# Substitutions in a nanobody modelled against a halobacterial Mrr domain protein

The target was a restriction endonuclease type IV Mrr domain-containing protein from Halobacteria.

Target sequence: MSTQAKAGEMLVGAYHKFIGDCDFVTYQKTSLDTQTEVDVVGVDLDGEQEIYACEVVTHLGGMGYGSYQENRDRLERKFKRAEKLVTTEYDTAGTYTFQLWSLNTPKGLVTPLSELADEFEDDTGYELELVMNDDYTERIQDLRDLASSKNAQTNDLAFRFLQIFENLS

Starting nanobody, numbered sequentially: EVQLVESGGGLVQAGESLRLSCAASGSDKSLQVFGWYRQPPGKQREGVAAIYGKGIINYAESVKGRFAISKANAKNTVYLQMNSLRPEDTAVYYCKVPDRPGRYWGQGTQVTVSS

All structures and binding outcomes were estimated computationally, and none was measured.

## Val33→Tyr and Arg103→Tyr

Carrying Val33→Tyr in CDR1 and Arg103→Tyr in CDR3, the first candidate was predicted to bind far more weakly than the starting template. Val33 had only grazed target Thr92, and Arg103 target Asp46 and Gly47. The candidate could not be reliably placed on the target. Added bulk or lost positive charge may have mattered, but the substitutions were not separated.

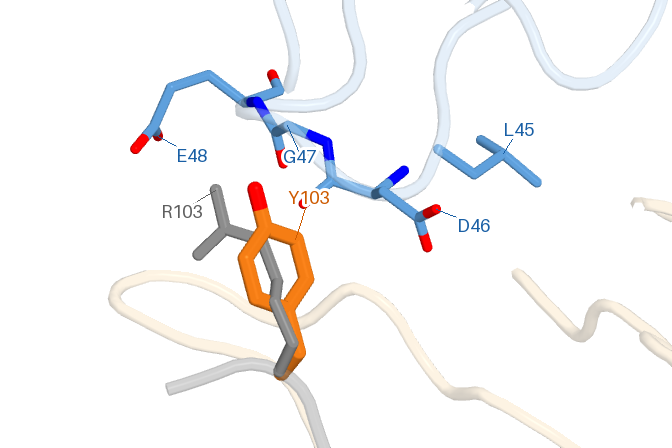
Arg103→Tyr, overlaid on the template's pose, near target Leu45, Asp46, Gly47 and Glu48, with the old side chain gray, the new one orange and target residues blue. The close-ups each come from a single predicted structure, whose polar contacts are dashed; the discussion ignores those that don't recur across predictions.

## Val33→Ala

Scored against the target, Val33→Ala gave a loss in predicted affinity, and the template was kept. No dependable binding geometry emerged. Valine's faint contact with target Thr92 hardly explained the loss, although its branched side chain may have supported the shape of CDR1.

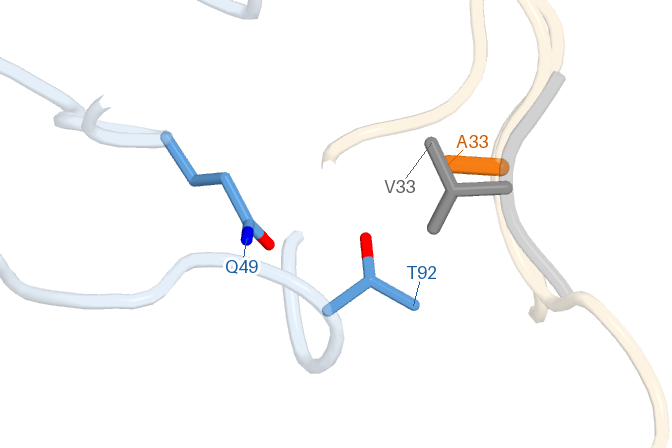
Val33→Ala with target Gln49 and Thr92.

## Asn58→Ile

What Asn58→Ile in CDR2 did to predicted binding was strengthen it, and this candidate became the template. Asparagine had rested on target Phe24 and hydrogen-bonded to Thr26. Isoleucine gave up that bond but packed against both Phe24 and Val43, suggesting that these strand residues suited a hydrophobic partner.

Elsewhere, binder Gln32 replaced Tyr52 against target Thr92. Binder Lys54 gained a salt bridge with target Asp91 and a hydrogen bond to the Thr88 backbone.

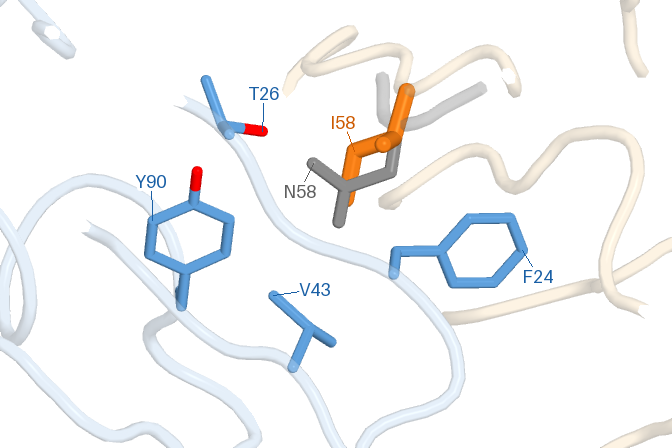
Asn58→Ile with target Phe24, Thr26, Val43 and Tyr90.

## Pro98→Tyr

The Pro98→Tyr change in CDR3 hurt modelled binding and was dropped. Proline had lain against target Leu45 and Gln49, whereas tyrosine kept only Leu45. Binder Arg100 lost contact with target Glu48, and binder Lys54 lost its bond to target Thr88. The aromatic ring was possibly too large to sit well against this target loop.

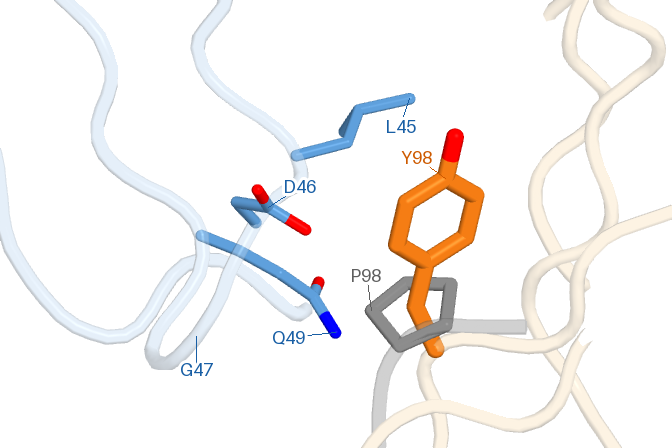
Pro98→Tyr with target Leu45, Asp46, Gly47 and Gln49.

## Gly35→Asp and Ala50→Val

With Gly35→Asp in CDR1 and Ala50→Val in CDR2, the candidate was expected to be a far weaker binder and was discarded. Gly35 had made no consistent target contact, while Ala50 had sat against target Phe24. The candidate's position on the target was uncertain. Either enlargement could have crowded the interface, and aspartate may also have brought charge too near a hydrophobic surface.

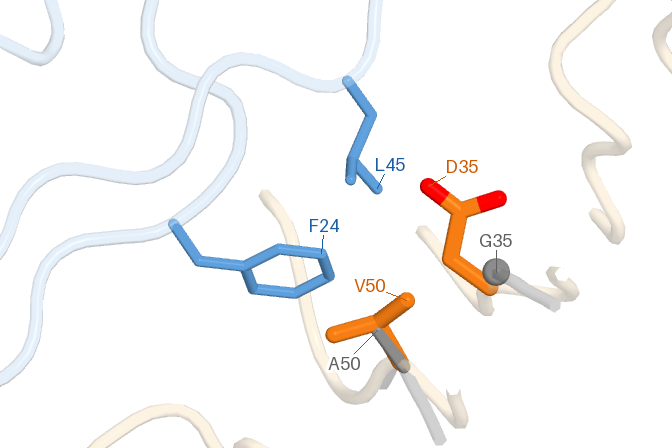
Gly35→Asp and Ala50→Val with target Phe24 and Leu45.

## Ile56→Gly

Ile56→Gly in CDR2 produced a large gain in computed affinity and was carried into the template. Isoleucine had packed against target Glu89 and Tyr90. Glycine instead formed a backbone-to-backbone hydrogen bond with Glu89, a helix residue, and binder Ile58 gained contact with target Thr26.

The gain came even though binder Gln32 left target Thr92 and binder Lys54 lost its Asp91 salt bridge and Thr88 bond. Glycine's small size and backbone freedom may have let CDR2 settle more favorably.

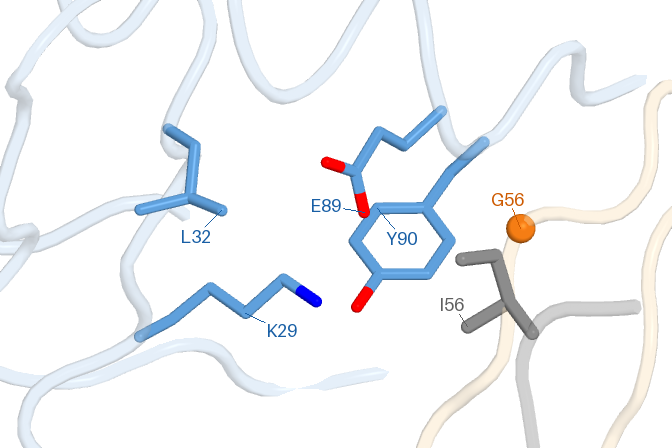
Ile56→Gly with target Lys29, Leu32, Glu89 and Tyr90.

## Gly56→Asn

The effect of Gly56→Asn was to weaken predicted binding greatly, so glycine stayed. Asparagine hydrogen-bonded to target Lys29 and leaned on Tyr90, and binder Lys54 recovered its salt bridge with target Asp91. These contacts apparently did not compensate for giving up glycine and its backbone bond to Glu89. As with isoleucine, a side chain here may have hindered the loop's fit.

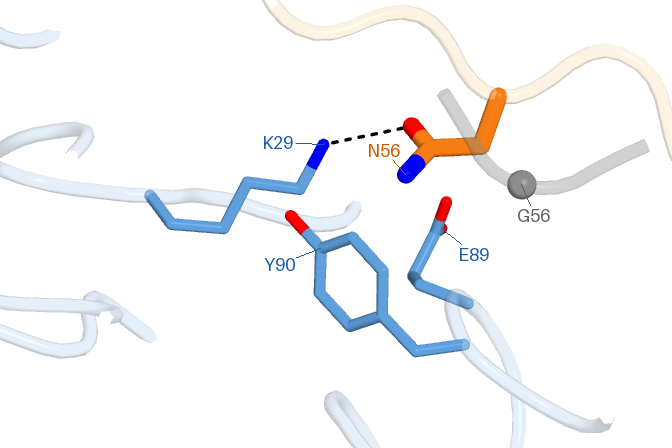
Gly56→Asn with target Lys29, Glu89 and Tyr90.

## Gly35→Arg

The Gly35→Arg change severely hurt predicted binding and was not retained. Glycine had been in marginal contact with target Leu45, and with arginine no credible arrangement of the complex was found. Both charges had now fared badly here, though aspartate was tested only in a pair. The position probably had little room for a large or charged side chain.

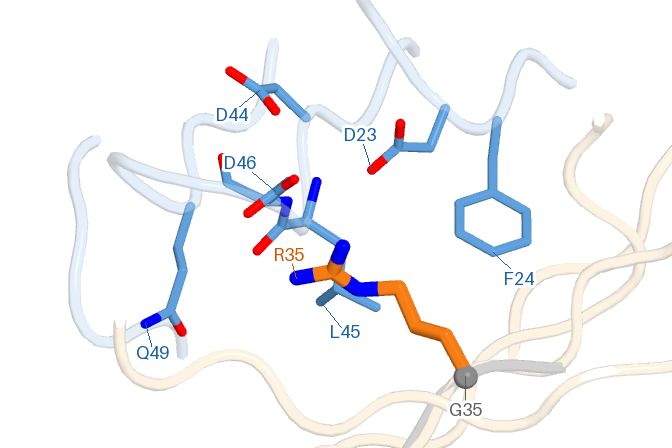
Gly35→Arg, overlaid on the template's pose, near target Asp23, Phe24, Asp44, Leu45, Asp46 and Gln49.

## Tyr52→Phe and Pro98→Val

Carrying Tyr52→Phe in CDR2 and Pro98→Val in CDR3, the candidate was predicted to be a stronger binder, and it became the template. Tyr52 had contacted target Tyr90 and Asp91. Phenylalanine kept Tyr90 and reached Leu45 and Ile51, a hydrophobic group that plausibly suited a ring without a hydroxyl.

Val98 retained proline's contact with target Gln49 but not with Leu45, and the backbone of binder Lys54 gained a hydrogen bond to target Asp91. Neither substitution was tested alone, so the gain belonged to the pair.

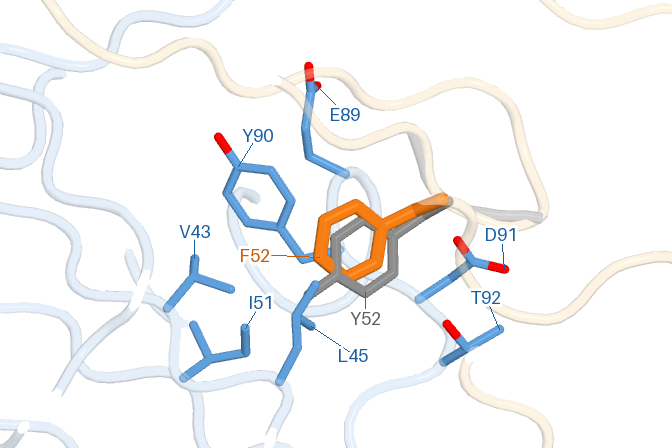
Tyr52→Phe with target Val43, Leu45, Ile51, Glu89, Tyr90, Asp91 and Thr92.

## Phe52→Trp

Phe52→Trp gave essentially no change in computed affinity, and phenylalanine was kept. Tryptophan retained target Leu45 and Tyr90, exchanged Ile51 for Val43, and hydrogen-bonded to Gln49 and Thr92. Meanwhile, the backbones of binder Gly53 and Lys54 lost their bonds to target Asp91. The site accommodated the larger ring, with gains and losses that appeared to cancel.

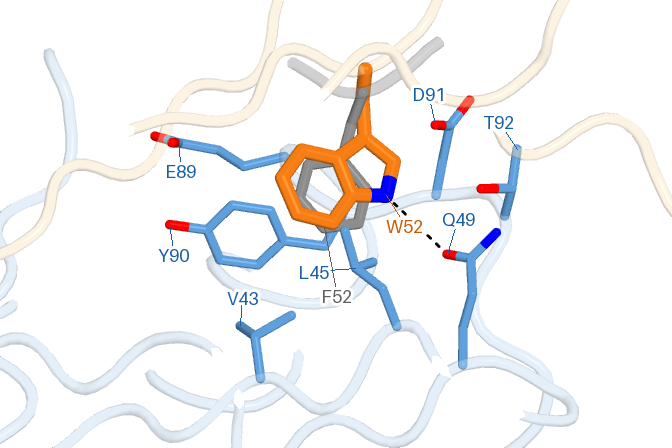
Phe52→Trp with target Val43, Leu45, Gln49, Glu89, Tyr90, Asp91 and Thr92.

## Arg100→Ser

What Arg100→Ser in CDR3 did to modelled binding was leave it about as it was, and the template stood. Arginine had lain against target Gln49, whereas serine only brushed Ala93. Binder Phe52 added a contact with target Asp91. Neither arginine's length nor its charge seemed essential.

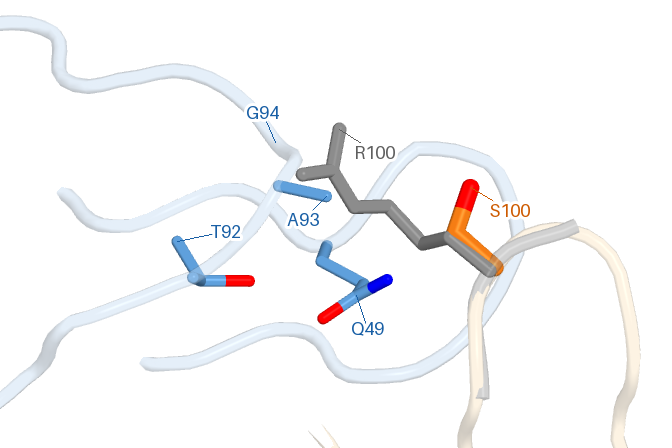
Arg100→Ser with target Gln49, Thr92, Ala93 and Gly94.

## Gly53→Asp

The Gly53→Asp change in CDR2 was roughly neutral for predicted binding and was not adopted. Glycine's backbone had hydrogen-bonded to target Asp91, and aspartate instead placed a like charge near that residue. The contacts did not explain why this was tolerated, although exposure to water can soften such repulsion.

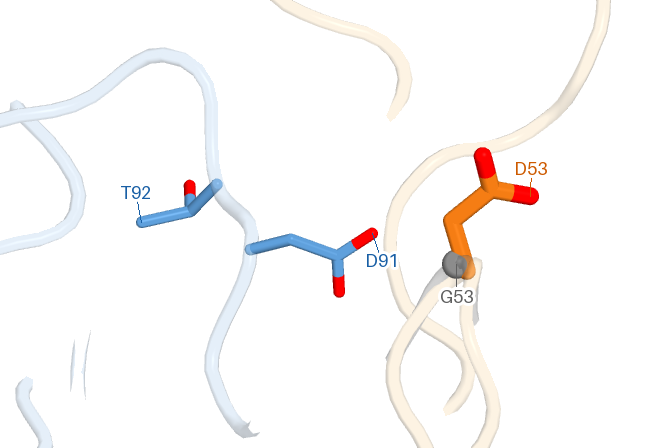
Gly53→Asp with target Asp91 and Thr92.

## Gly53→Lys

With Gly53→Lys, the candidate was expected to bind about as well as the template, which was retained. Lysine made no persistent target contact, forming neither glycine's backbone bond nor a salt bridge with target Asp91. Tolerance of both charges suggested that this side chain contributed little to the interface.

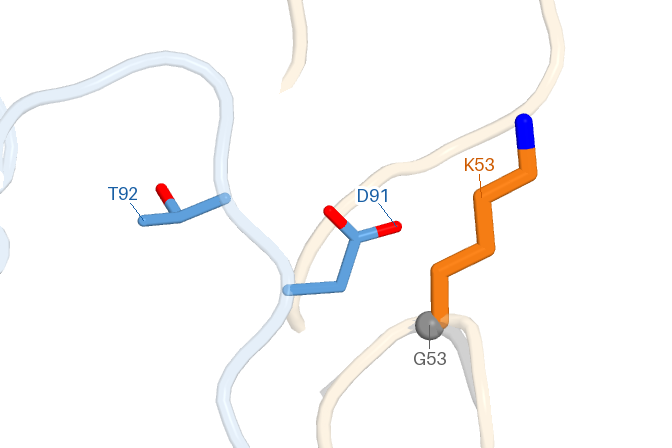
Gly53→Lys with target Asp91 and Thr92.

## Gly56→Pro

Gly56→Pro brought a large loss in predicted affinity and was rejected. In this template, glycine only skimmed target Glu89. Proline packed against Glu89 and Tyr90, and binder Ser62 met target Asn155. However, binder Gly53 and Lys54 lost their backbone bonds to target Asp91, and binder Lys64 lost its hydrogen bond to target Thr26.

Isoleucine, asparagine and proline had each touched Tyr90 yet fared far worse than glycine. Its advantage therefore probably lay in loop fit more than in any single bond.

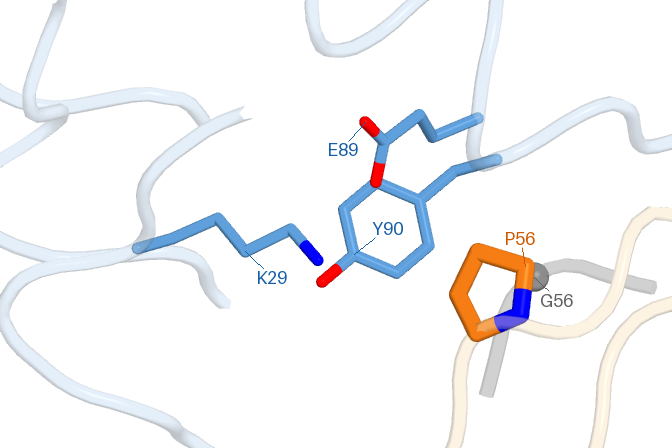
Gly56→Pro with target Lys29, Glu89 and Tyr90.

## Phe52→His and Val98→Ser

Together, Phe52→His and Val98→Ser greatly weakened computed binding, and the template was unchanged. Histidine kept target Tyr90 and both contacted and hydrogen-bonded to Thr92, but it lost Leu45 and Ile51. Serine replaced valine's packing on target Gln49 with a hydrogen bond.

Binder Lys43 gained a bond to target Asn155, while binder Tyr37 and Gly53 lost theirs to target Asp23 and Asp91, respectively. Trading hydrophobic packing for polar contacts was a likely cause, though the loss could not be assigned to either substitution.

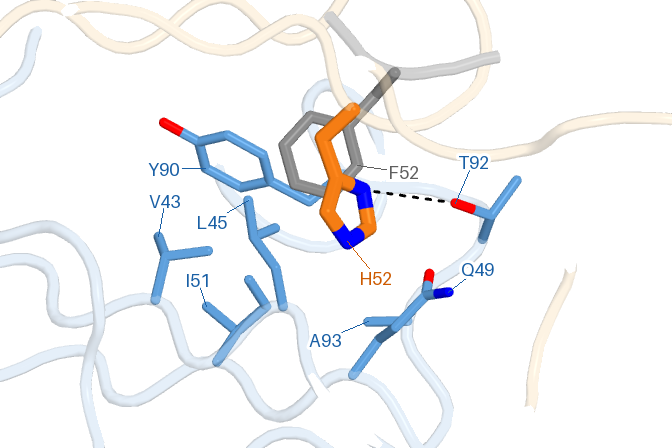
Phe52→His with target Val43, Leu45, Gln49, Ile51, Tyr90, Thr92 and Ala93.

## Ile57→Val

The Ile57→Val change in CDR2 was about neutral for predicted binding and was not carried forward. Isoleucine had made only glancing contact with target Lys29, Glu89 and Tyr90. Valine formed a hydrogen bond to Tyr90 through its backbone, without evident benefit. The extra carbon of isoleucine seemed to matter little.

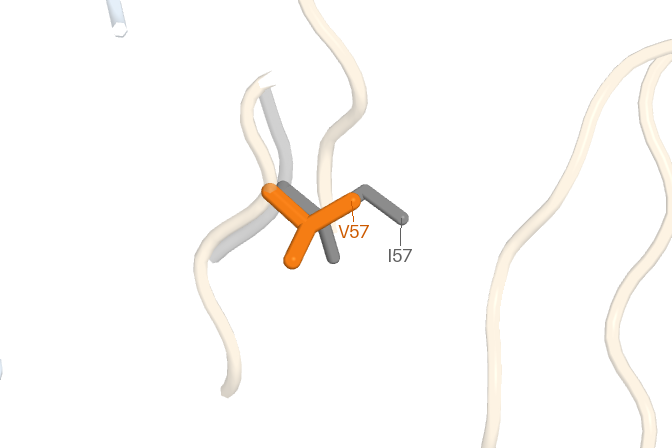
Ile57→Val, with no target residue close enough to be drawn.

## Gln32→Val and Lys54→Ser

Carrying Gln32→Val in CDR1 and Lys54→Ser in CDR2, the candidate was predicted to bind much like the template, which remained in place. Glutamine's slight contact with target Thr92 disappeared with valine. Ser54 preserved lysine's packing and backbone bond with target Asp91, and added hydrogen bonds to Asp91 and to the backbones of Thr88 and Glu89. Binder Arg100 also bonded to the backbone of target Ala93. The extra bonds brought no net gain, perhaps because they replaced bonds to water.

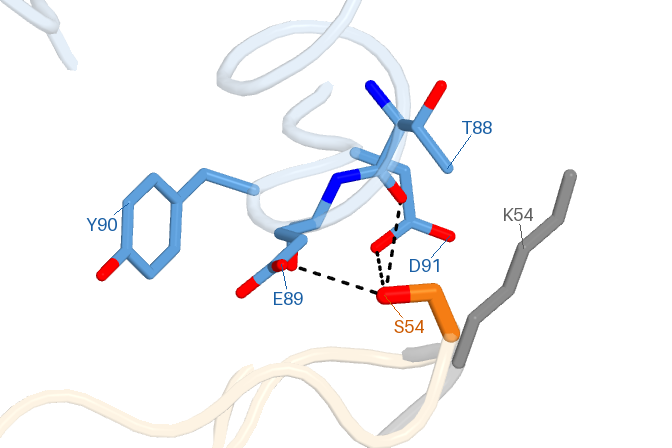
Lys54→Ser with target Thr88, Glu89, Tyr90 and Asp91.

## Final design and the target's preferences

The best design carried Tyr52→Phe, Ile56→Gly, Asn58→Ile and Pro98→Val. It was predicted to bind far more strongly than the starting nanobody, with a confidently modelled interface.

Final sequence: EVQLVESGGGLVQAGESLRLSCAASGSDKSLQVFGWYRQPPGKQREGVAAIFGKGGIIYAESVKGRFAISKANAKNTVYLQMNSLRPEDTAVYYCKVVDRPGRYWGQGTQVTVSS

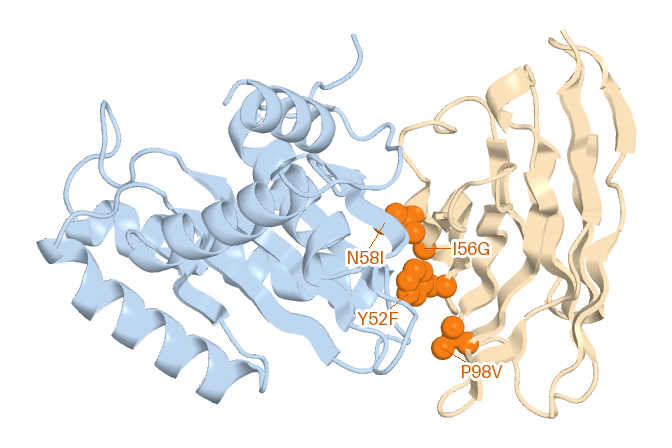
The final complex, with the target pale blue, the binder pale orange and the side chains that differ from the start as orange spheres.

The predictions favored hydrophobic packing from CDR2. Binder position 58 suited isoleucine, set against target Phe24, Thr26 and Val43. Position 52 suited phenylalanine against target Leu45, Ile51 and Tyr90, with tryptophan about equivalent. Position 56 strongly favored glycine. Compact residues were retained around these: Val33 on target Leu45, Ala50 on Phe24, Val98 on Gln49, and Gly35.

Polar contacts completed the modelled interface. Binder Tyr37 bonded to target Asp23, Lys64 to Thr26, and Lys96 to the Leu45 backbone, although none of these was varied. The binder backbone at 53 and 54 bonded to target Asp91. Positions 53, 57 and 100 tolerated the substitutions tried, as did 32 and 54 together.

The predictions disfavored every side chain tried at 56, arginine at 35, alanine at 33 and tyrosine at 98. They also disfavored the pairs Tyr33 with Tyr103, Asp35 with Val50, and His52 with Ser98. Overall, they favored hydrophobic fit and a glycine in the CDR2 loop over additional hydrogen bonds or salt bridges.